# Nanobody substitutions at the surface of a DUF4326 protein

The nanobody covers a largely nonpolar surface on its target, a bacterial DUF4326 domain-containing protein. This surface consists of two helical stretches and the loops beside them. All structures and effects on binding described here come from computational prediction, and none was measured in a laboratory.

Target sequence: MTPQRIQRKRTKGWRMPPNTVSVTRPGKWGNPFTGVAAAANFKTWLAGNPVLNIHAGRPPSAEAIRAELAGKNLACWCKVGEPCHGDVLLEVANS

Starting nanobody: QVQLVESGGGLVQTGDSLRLSCAASGRTSSIAIMGWFRQAPGKERELVAAIAVKRPRTYYADFAKGRFTISRDNAKNMLYLRMSSLKPEDTAVYYCAAADLSEVYDTDDLFNYWGQGTQVTVSS

Here is the predicted structure of the unmutated complex.
């Protein structure tokens, strides 16, 4: 099974699928950036950017991302098709 | 919709100290990072130091470490750069800049608001 980005929902009856990690704020894997540029800034931050580090702190390493998230679905509130930091984490975790 | 106005530049001697100030006004609530850049004649503009608005984190270029201190007064929307042990190579126009990380801009330039600059000249 290929790990996927999953949209969390607040609708009655919705349940987190098995083998799924939430990557929403305020959790460890939440995106510290907001707005229309949030996913792009997250990607640049993970790749290294000393200015973005002063806003968001040091990013997790690729090794840490793989260790915790490889093989797992990643759930966030972003709509299907929207740019999402979960897609960035998914790529890094399983690459 | 954010205005930045620098002050405090001038002519000083090698070894002197100088404090630059930047007053921010307008829609400042979206600003995540503020910083100081400088541009010497014939050179590209370069980052000197940056500070997060909501967190006590700073960045300094190598030439600034140990000599320059960036700070911010949140209540007054003021940004400062204290420069000490000034050298002739610090001669430049110094610019205050701010970044609204929630907007889409050129990916090579995080800072989207700029002041007009203040001249610092360090004599031998």
């Amino acid at each position: 099974m290929t790990p996927q980005r999953i949209q969390r929902k607040r609708t009655k009856g919705w349940r987190m699928p098995p083998n799924t990690v939430s990557v929403t704020r305020p959790g460890k894997w939440g995106n510290p950036f907001t707005g229309v540029a949030a996913a792009a800034n997250f990607k640049t931050w993970l790749a290294g950017n000393p200015v973005l580090n002063i806003h968001a702190g040091r990013p997790p390493s690729a090794e840490a991302i793989r260790a915790e998230l490889a093989g797992k679905n990643l759930a966030c509130w972003c709509k299907v098709g929207e740019p999402c930091h979960g897609d960035v984490l998914l790529e890094v975790a399983n690459s | 919709q954010v205005q930045l106005v620098e002050s405090g530049g001038g002519l000083v001697q090698t070894g002197d100290s100088l404090r630059l100030s930047c007053a921010a006004s307008g829609r400042t609530s979206s600003i995540a990072i503020m910083g100081w850049f400088r541009q010497a004649p014939g050179k590209e503009r370069e980052l000197v130091a940056a500070i997060a608005v909501k967190r006590p984190r700073t960045y300094y270029a190598d030439f600034a470490k140990g000599r320059f201190t960036i700070s911010r007064d949140n209540a007054k929307n003021m940004l400062y750069l204290r420069m000490s042990s000034l050298k002739p190579e610090d001669t430049a126009v110094y610019y205050c800049a701010a970044a609204d990380l929630s907007e889409v801009y050129d990916t090579d330039d995080l800072f989207n608001y700029w002041g007009q600059g203040t001249q610092v000249t360090v004599s031998s």

Numbering is sequential along each chain, with no antibody scheme applied. Initially, the binder's CDR1 and CDR2 loops meet the target's Pro50–Gly57 segment, while CDR3 extends from that segment to the target's Phe33, Val36, Ala37 and Asn41. Every substitution is in the binder. Each design is built on the running best, initially the starting nanobody, and replaces it only by coming out ahead.

## Isoleucine in place of Leu101

With isoleucine in place of Leu101 in CDR3, predicted affinity falls. Leucine packs against the target's Phe33, Leu52 and His55, and its backbone hydrogen-bonds to the target's Asn41. Isoleucine keeps all of this except the Leu52 contact. The two residues are isomers, so shape is the likely cause: isoleucine branches nearer the backbone and seems to fill the site less well.

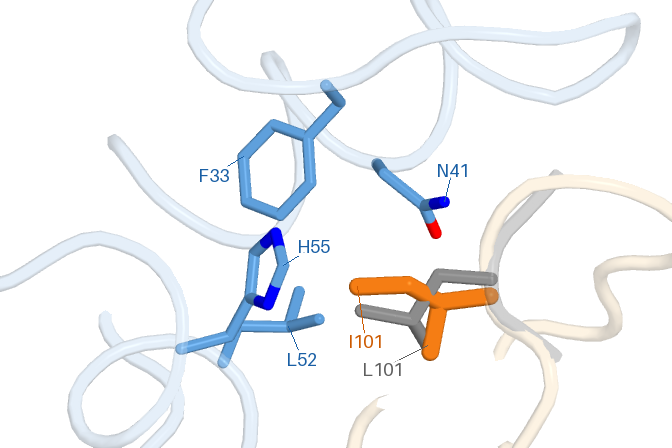
Isoleucine (orange) in place of Leu101 (gray), with target residues Phe33, Asn41, Leu52 and His55 (blue). Dashes in these pictures mark polar contacts in a single prediction; a bond that most other predictions lack is treated as absent in the text.

## Tryptophan in place of Ala52

Tryptophan in place of Ala52 in CDR2 is predicted to bind much worse. The alanine methyl group rests against the target's Ile54, whereas the tryptophan design cannot be placed on the target with confidence. There is probably too little room for an indole ring.

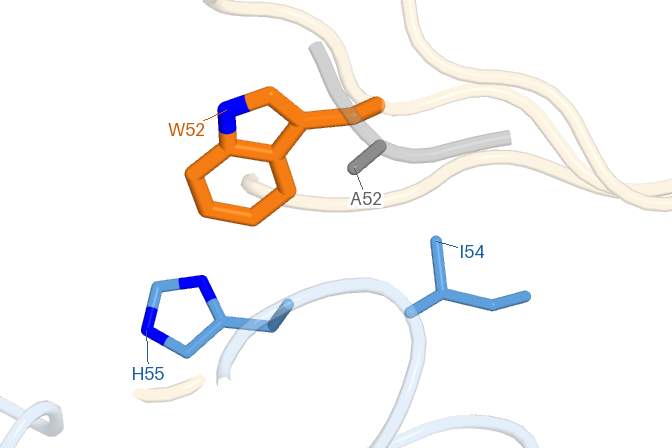
Tryptophan in place of Ala52, with target Ile54 and His55.

## Leucine in place of Ala50 and of Phe111

Leucine in place of both Ala50 (CDR2) and Phe111 (CDR3) comes out far behind in the prediction. Ala50 only grazes the target's Ile54, and Phe111 packs against the target's Val51. After the changes, no reliable binding arrangement emerges. Crowding at the first position or loss of the ring at the second could be responsible.

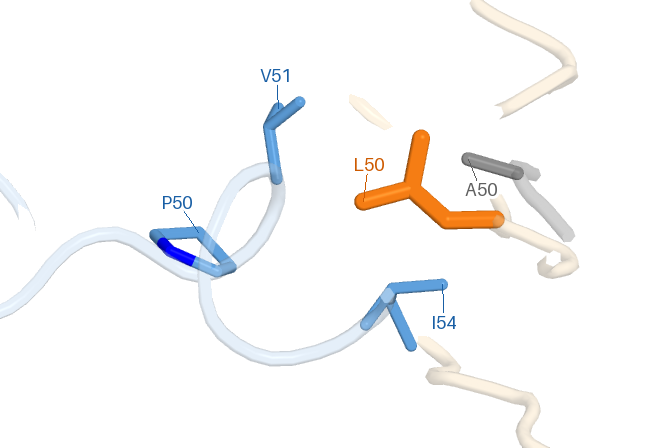
Leucine in place of Ala50, with target Pro50, Val51 and Ile54.

## Alanine in place of Ser102

Alanine in place of Ser102 in CDR3 leaves predicted affinity essentially unchanged and is not retained. Either residue forms a backbone-to-backbone hydrogen bond with the target's Val36, so the serine hydroxyl appears dispensable.

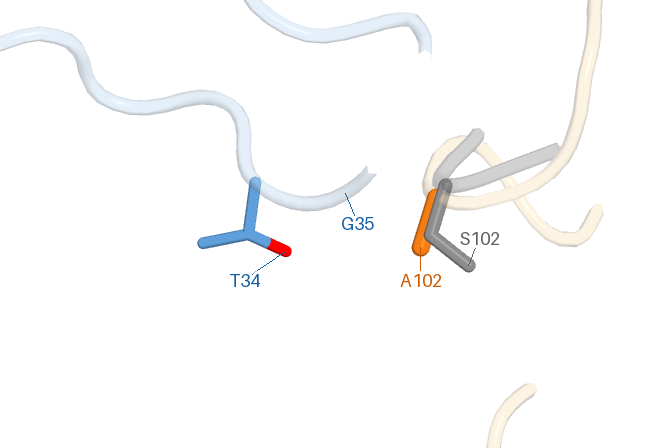
Alanine in place of Ser102, with target Thr34 and Gly35.

## Aspartate in place of Ala32

With aspartate in place of Ala32 in CDR1, predicted affinity rises, and this design becomes the running best. Alanine hardly reaches the target's His55, but aspartate packs against it. A carboxylate is a plausible partner for the polar imidazole ring, although no hydrogen bond or salt bridge is seen. Elsewhere, the binder's Thr107 gains contact with the target's Thr44, and the binder's Arg55 loses its hydrogen bond to the target's His55 backbone.

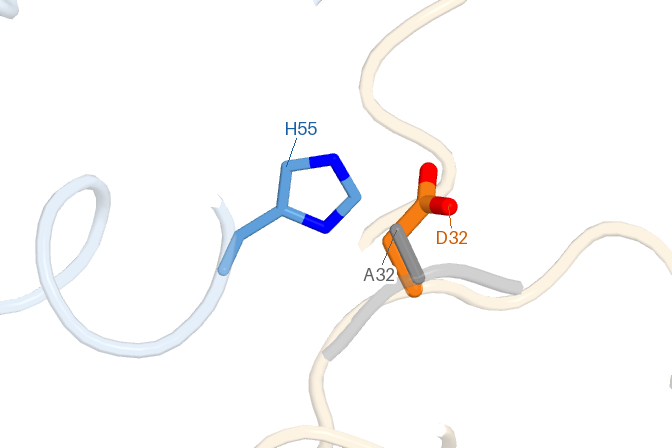
Aspartate in place of Ala32, with target His55.

## Leucine in place of Ile33, valine in place of Leu101

The predicted effect of leucine in place of Ile33 (CDR1) together with valine in place of Leu101 is strongly negative. Leu33 keeps isoleucine's contacts with the target's Val51, Ile54 and His55, while Val101 misses the target's Leu52. The binder also loses the Ser102 hydrogen bond and the Thr107 contact. The change at position 101 echoes the isoleucine result, but Leu33 may share the blame.

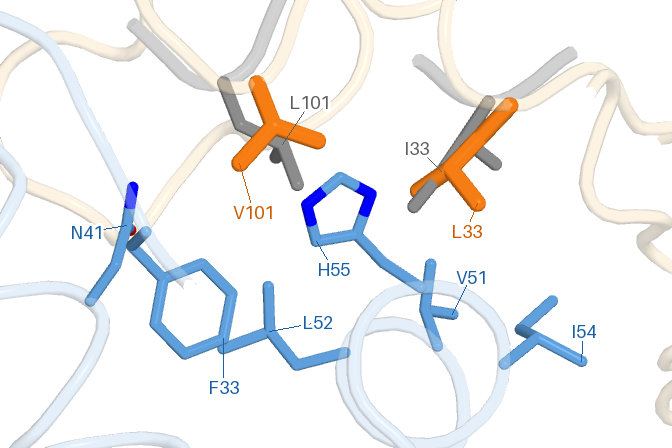
Leucine in place of Ile33 and valine in place of Leu101, with target Phe33, Val51, Leu52, Ile54 and His55.

## Threonine in place of Leu101

Predicted affinity falls sharply with threonine in place of Leu101. Leucine's packing against the target's Phe33, Leu52 and His55 gives way to a complex too uncertain to interpret. Threonine is shorter, branches near the backbone and carries a hydroxyl, all likely drawbacks in a mostly hydrophobic site.

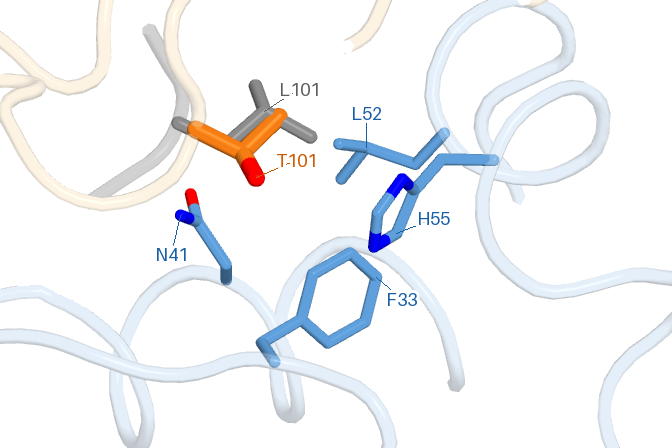
Threonine in place of Leu101, with target Phe33, Asn41, Leu52 and His55.

## Alanine in place of Thr58, glutamate in place of Leu110

A design with alanine in place of Thr58 (CDR2) and glutamate in place of Leu110 (CDR3) is predicted to bind far worse. Position 58 only brushes the target's Ile54, before and after. Glu110 trades leucine's packing on the target's Val51 and Leu52 for a hydrogen bond to the target's Asn49. The binder's Arg55 regains its backbone bond, and its Thr107 loses contact. Putting a charge beside a hydrophobic patch is the likelier cause, though it is not tested alone.

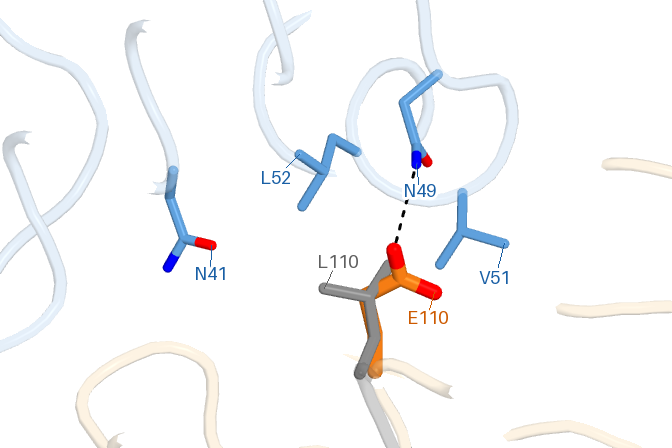
Glutamate in place of Leu110, with target Asn41, Asn49, Val51 and Leu52.

## Glutamate in place of Tyr105

Glutamate in place of Tyr105 in CDR3 comes out level in the prediction and is set aside. Tyrosine has no consistent target contact, and glutamate only skims the target's Val36. The position seems peripheral enough to accept a charge.

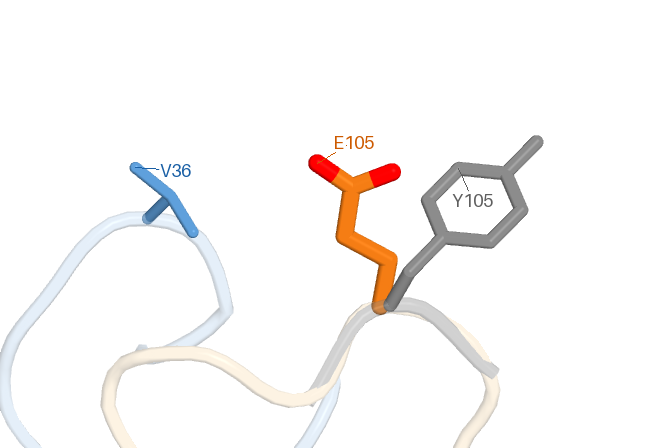
Glutamate in place of Tyr105, with target Val36.

## Leucine in place of Ile33, tyrosine in place of Leu101

Combining leucine in place of Ile33 with tyrosine in place of Leu101 has a large negative predicted effect. The original residues flank the target's His55 and together cover its Phe33, Val51, Leu52 and Ile54, but the new design has no dependable placement. Tyrosine may be too bulky for the site, although a contribution from Leu33 cannot be excluded.

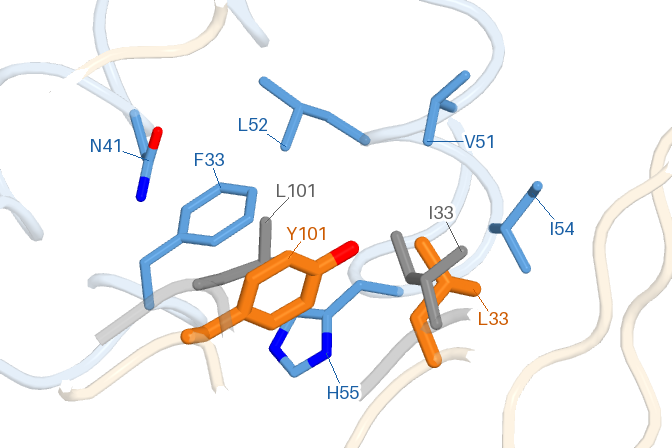
Leucine in place of Ile33 and tyrosine in place of Leu101, with target Phe33, Val51, Leu52, Ile54 and His55.

## Threonine in place of Asp32, serine in place of Ala52

Threonine in place of Asp32, paired with serine in place of Ala52, comes out behind in the prediction. The positions still pack against the target's His55 and Ile54, respectively, so the contacts do not explain the decline. Losing the carboxylate, or setting a hydroxyl against a nonpolar side chain, may be the cost.

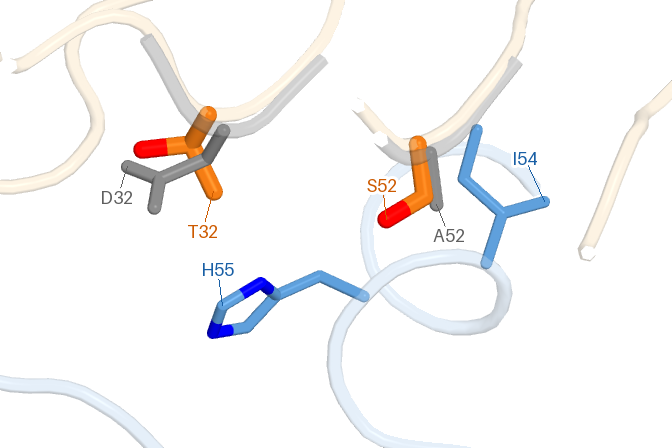
Threonine in place of Asp32 and serine in place of Ala52, with target Ile54 and His55.

## Proline in place of Asp32, isoleucine in place of Thr58

With proline in place of Asp32 and isoleucine in place of Thr58, the predicted effect is negative. Proline makes only glancing contact with the target's His55, where aspartate packs, and position 58 remains marginal to the target's Ile54. The backbone bond from the binder's Ser102 to the target's Val36 also disappears. Weaker contact with the histidine is a plausible contributor, but the substitutions are not separated.

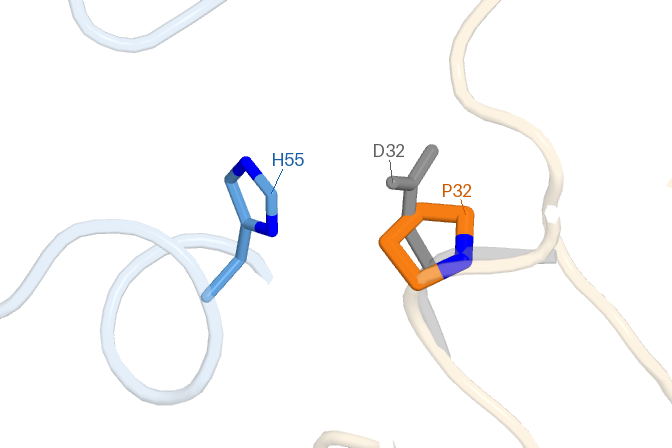
Proline in place of Asp32, with target His55.

## Tyrosine in place of Arg57

Tyrosine in place of Arg57 in CDR2 is predicted to bind worse. Both residues pack on the target's Ile54, but only arginine hydrogen-bonds to the backbone of the target's Ile54 and His55. The binder's Arg55 recovers its bond to that His55 backbone, its Val104 gains contact with the target's Val36, and its Thr107 loses contact. The lost arginine bonds may matter, or the rigid ring may fit poorly.

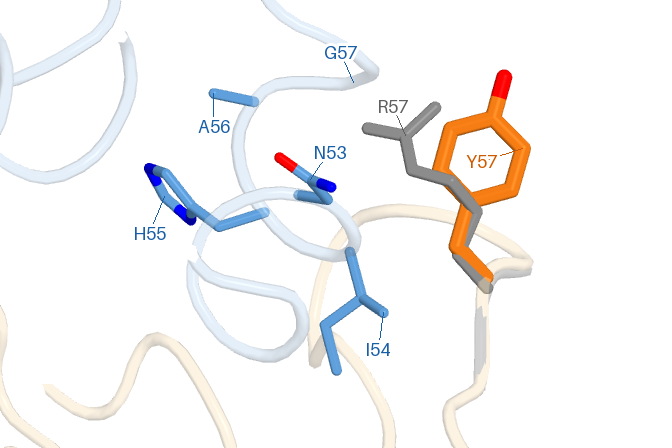
Tyrosine in place of Arg57, with target Asn53, Ile54, His55 and Gly57.

## Methionine in place of Leu110

Predicted affinity holds steady with methionine in place of Leu110, and the running best keeps leucine. Both residues pack against the target's Val51 and Leu52, suggesting that this patch accepts either nonpolar shape. The binder's Val104 picks up the target's Val36, while its Thr107 releases the target's Thr44.

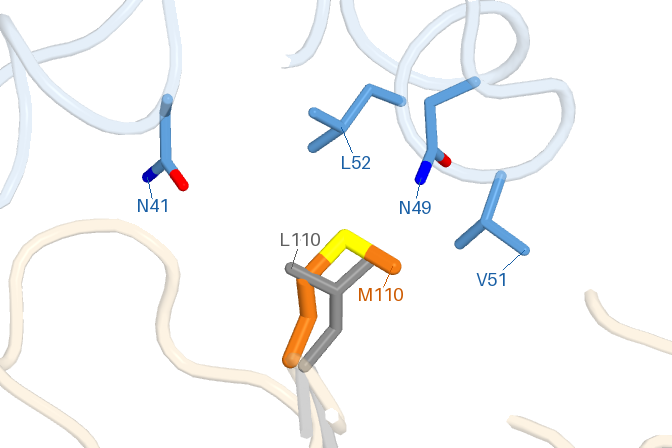
Methionine in place of Leu110, with target Asn41, Asn49, Val51 and Leu52.

## Threonine in place of Val104

The predicted effect of threonine in place of Val104 in CDR3 is neutral, so valine stays. Valine lightly touches the target's Ala37 and Asn41, whereas threonine bonds to that asparagine through its backbone. The binder's Arg55 also regains its bond to the target's His55 backbone. Added hydrogen bonds may gain little when they merely replace bonds to water.

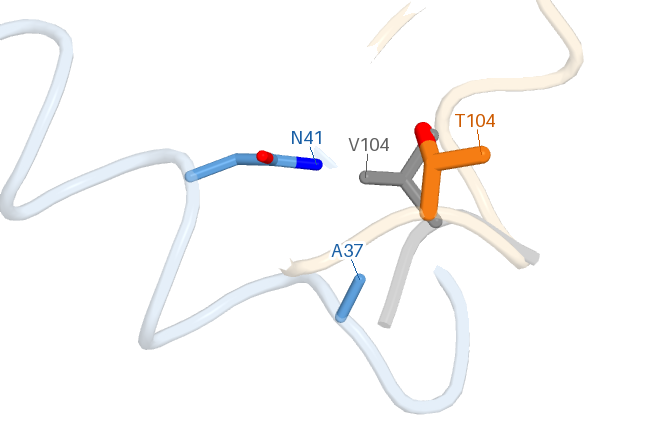
Threonine in place of Val104, with target Ala37 and Asn41.

## Valine in place of Ile33, alanine in place of Arg57

Valine in place of Ile33, together with alanine in place of Arg57, comes out ahead in the prediction and becomes the running best. Valine keeps the target's Val51 and Ile54 but no longer reaches its His55. Alanine still packs on the target's Ile54, without arginine's hydrogen bonds. The binder's Arg55 now bonds to the backbone of the target's Asn53 and Ile54, perhaps because smaller neighbors give it room. Arg57 is therefore replaceable in this setting, but neither substitution can be credited alone.

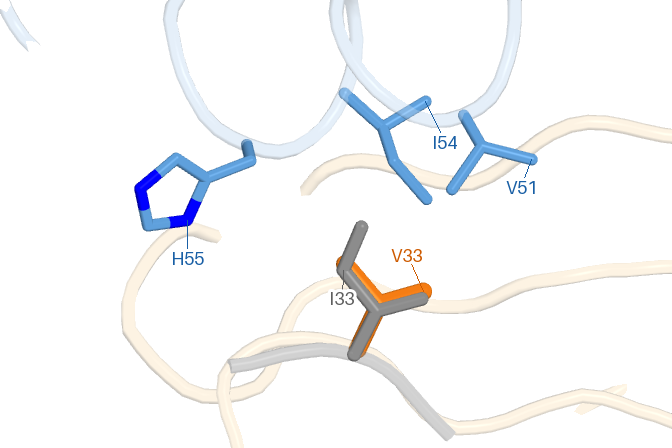
Valine in place of Ile33, with target Val51, Ile54 and His55.

## The resulting design and the target's preferences

The best design overall carries aspartate in place of Ala32, valine in place of Ile33 and alanine in place of Arg57. It is predicted to bind far better than the starting nanobody, with moderate confidence in the modelled interface.

Final nanobody: QVQLVESGGGLVQTGDSLRLSCAASGRTSSIDVMGWFRQAPGKERELVAAIAVKRPATYYADFAKGRFTISRDNAKNMLYLRMSSLKPEDTAVYYCAAADLSEVYDTDDLFNYWGQGTQVTVSS

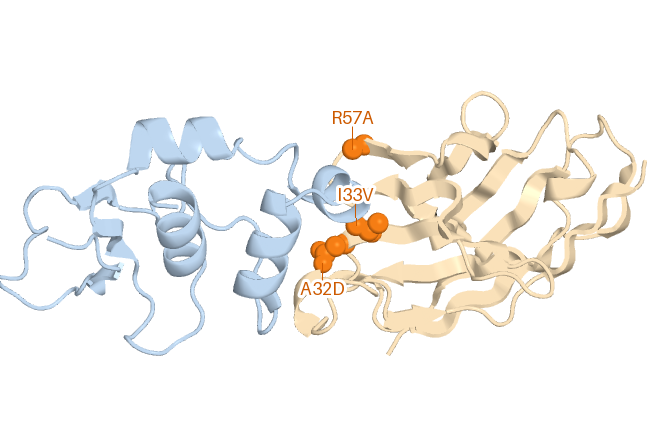
The whole final complex, with the target in pale blue, the binder in pale orange and side chains that differ from the start as orange spheres.

The predictions favor close nonpolar packing around the target's Pro50–His55 helix. Binder position 101, against the target's Phe33, Leu52 and His55, does best with leucine. Position 110 accepts leucine or methionine against the target's Val51 and Leu52, with the binder's Phe111 and Tyr59 covering the target's Val51 and Pro50, respectively. Around the target's Ile54, the favored combination is compact: the binder's Val33, Ala52 and Ala57.

On the polar side, the predictions favor the binder's Asp32 beside the target's His55, and the best design has the binder's Arg55 bonded to target backbone. Binder position 102 works through its backbone, and positions 104 and 105 tolerate the polar residues tried.

The predictions argue against shorter or differently branched residues at binder position 101, tryptophan at 52 and tyrosine at 57. More tentatively, because they appear only in paired substitutions, they disfavor a charge at 110, tyrosine at 101, and leucine at 33, 50 or 111.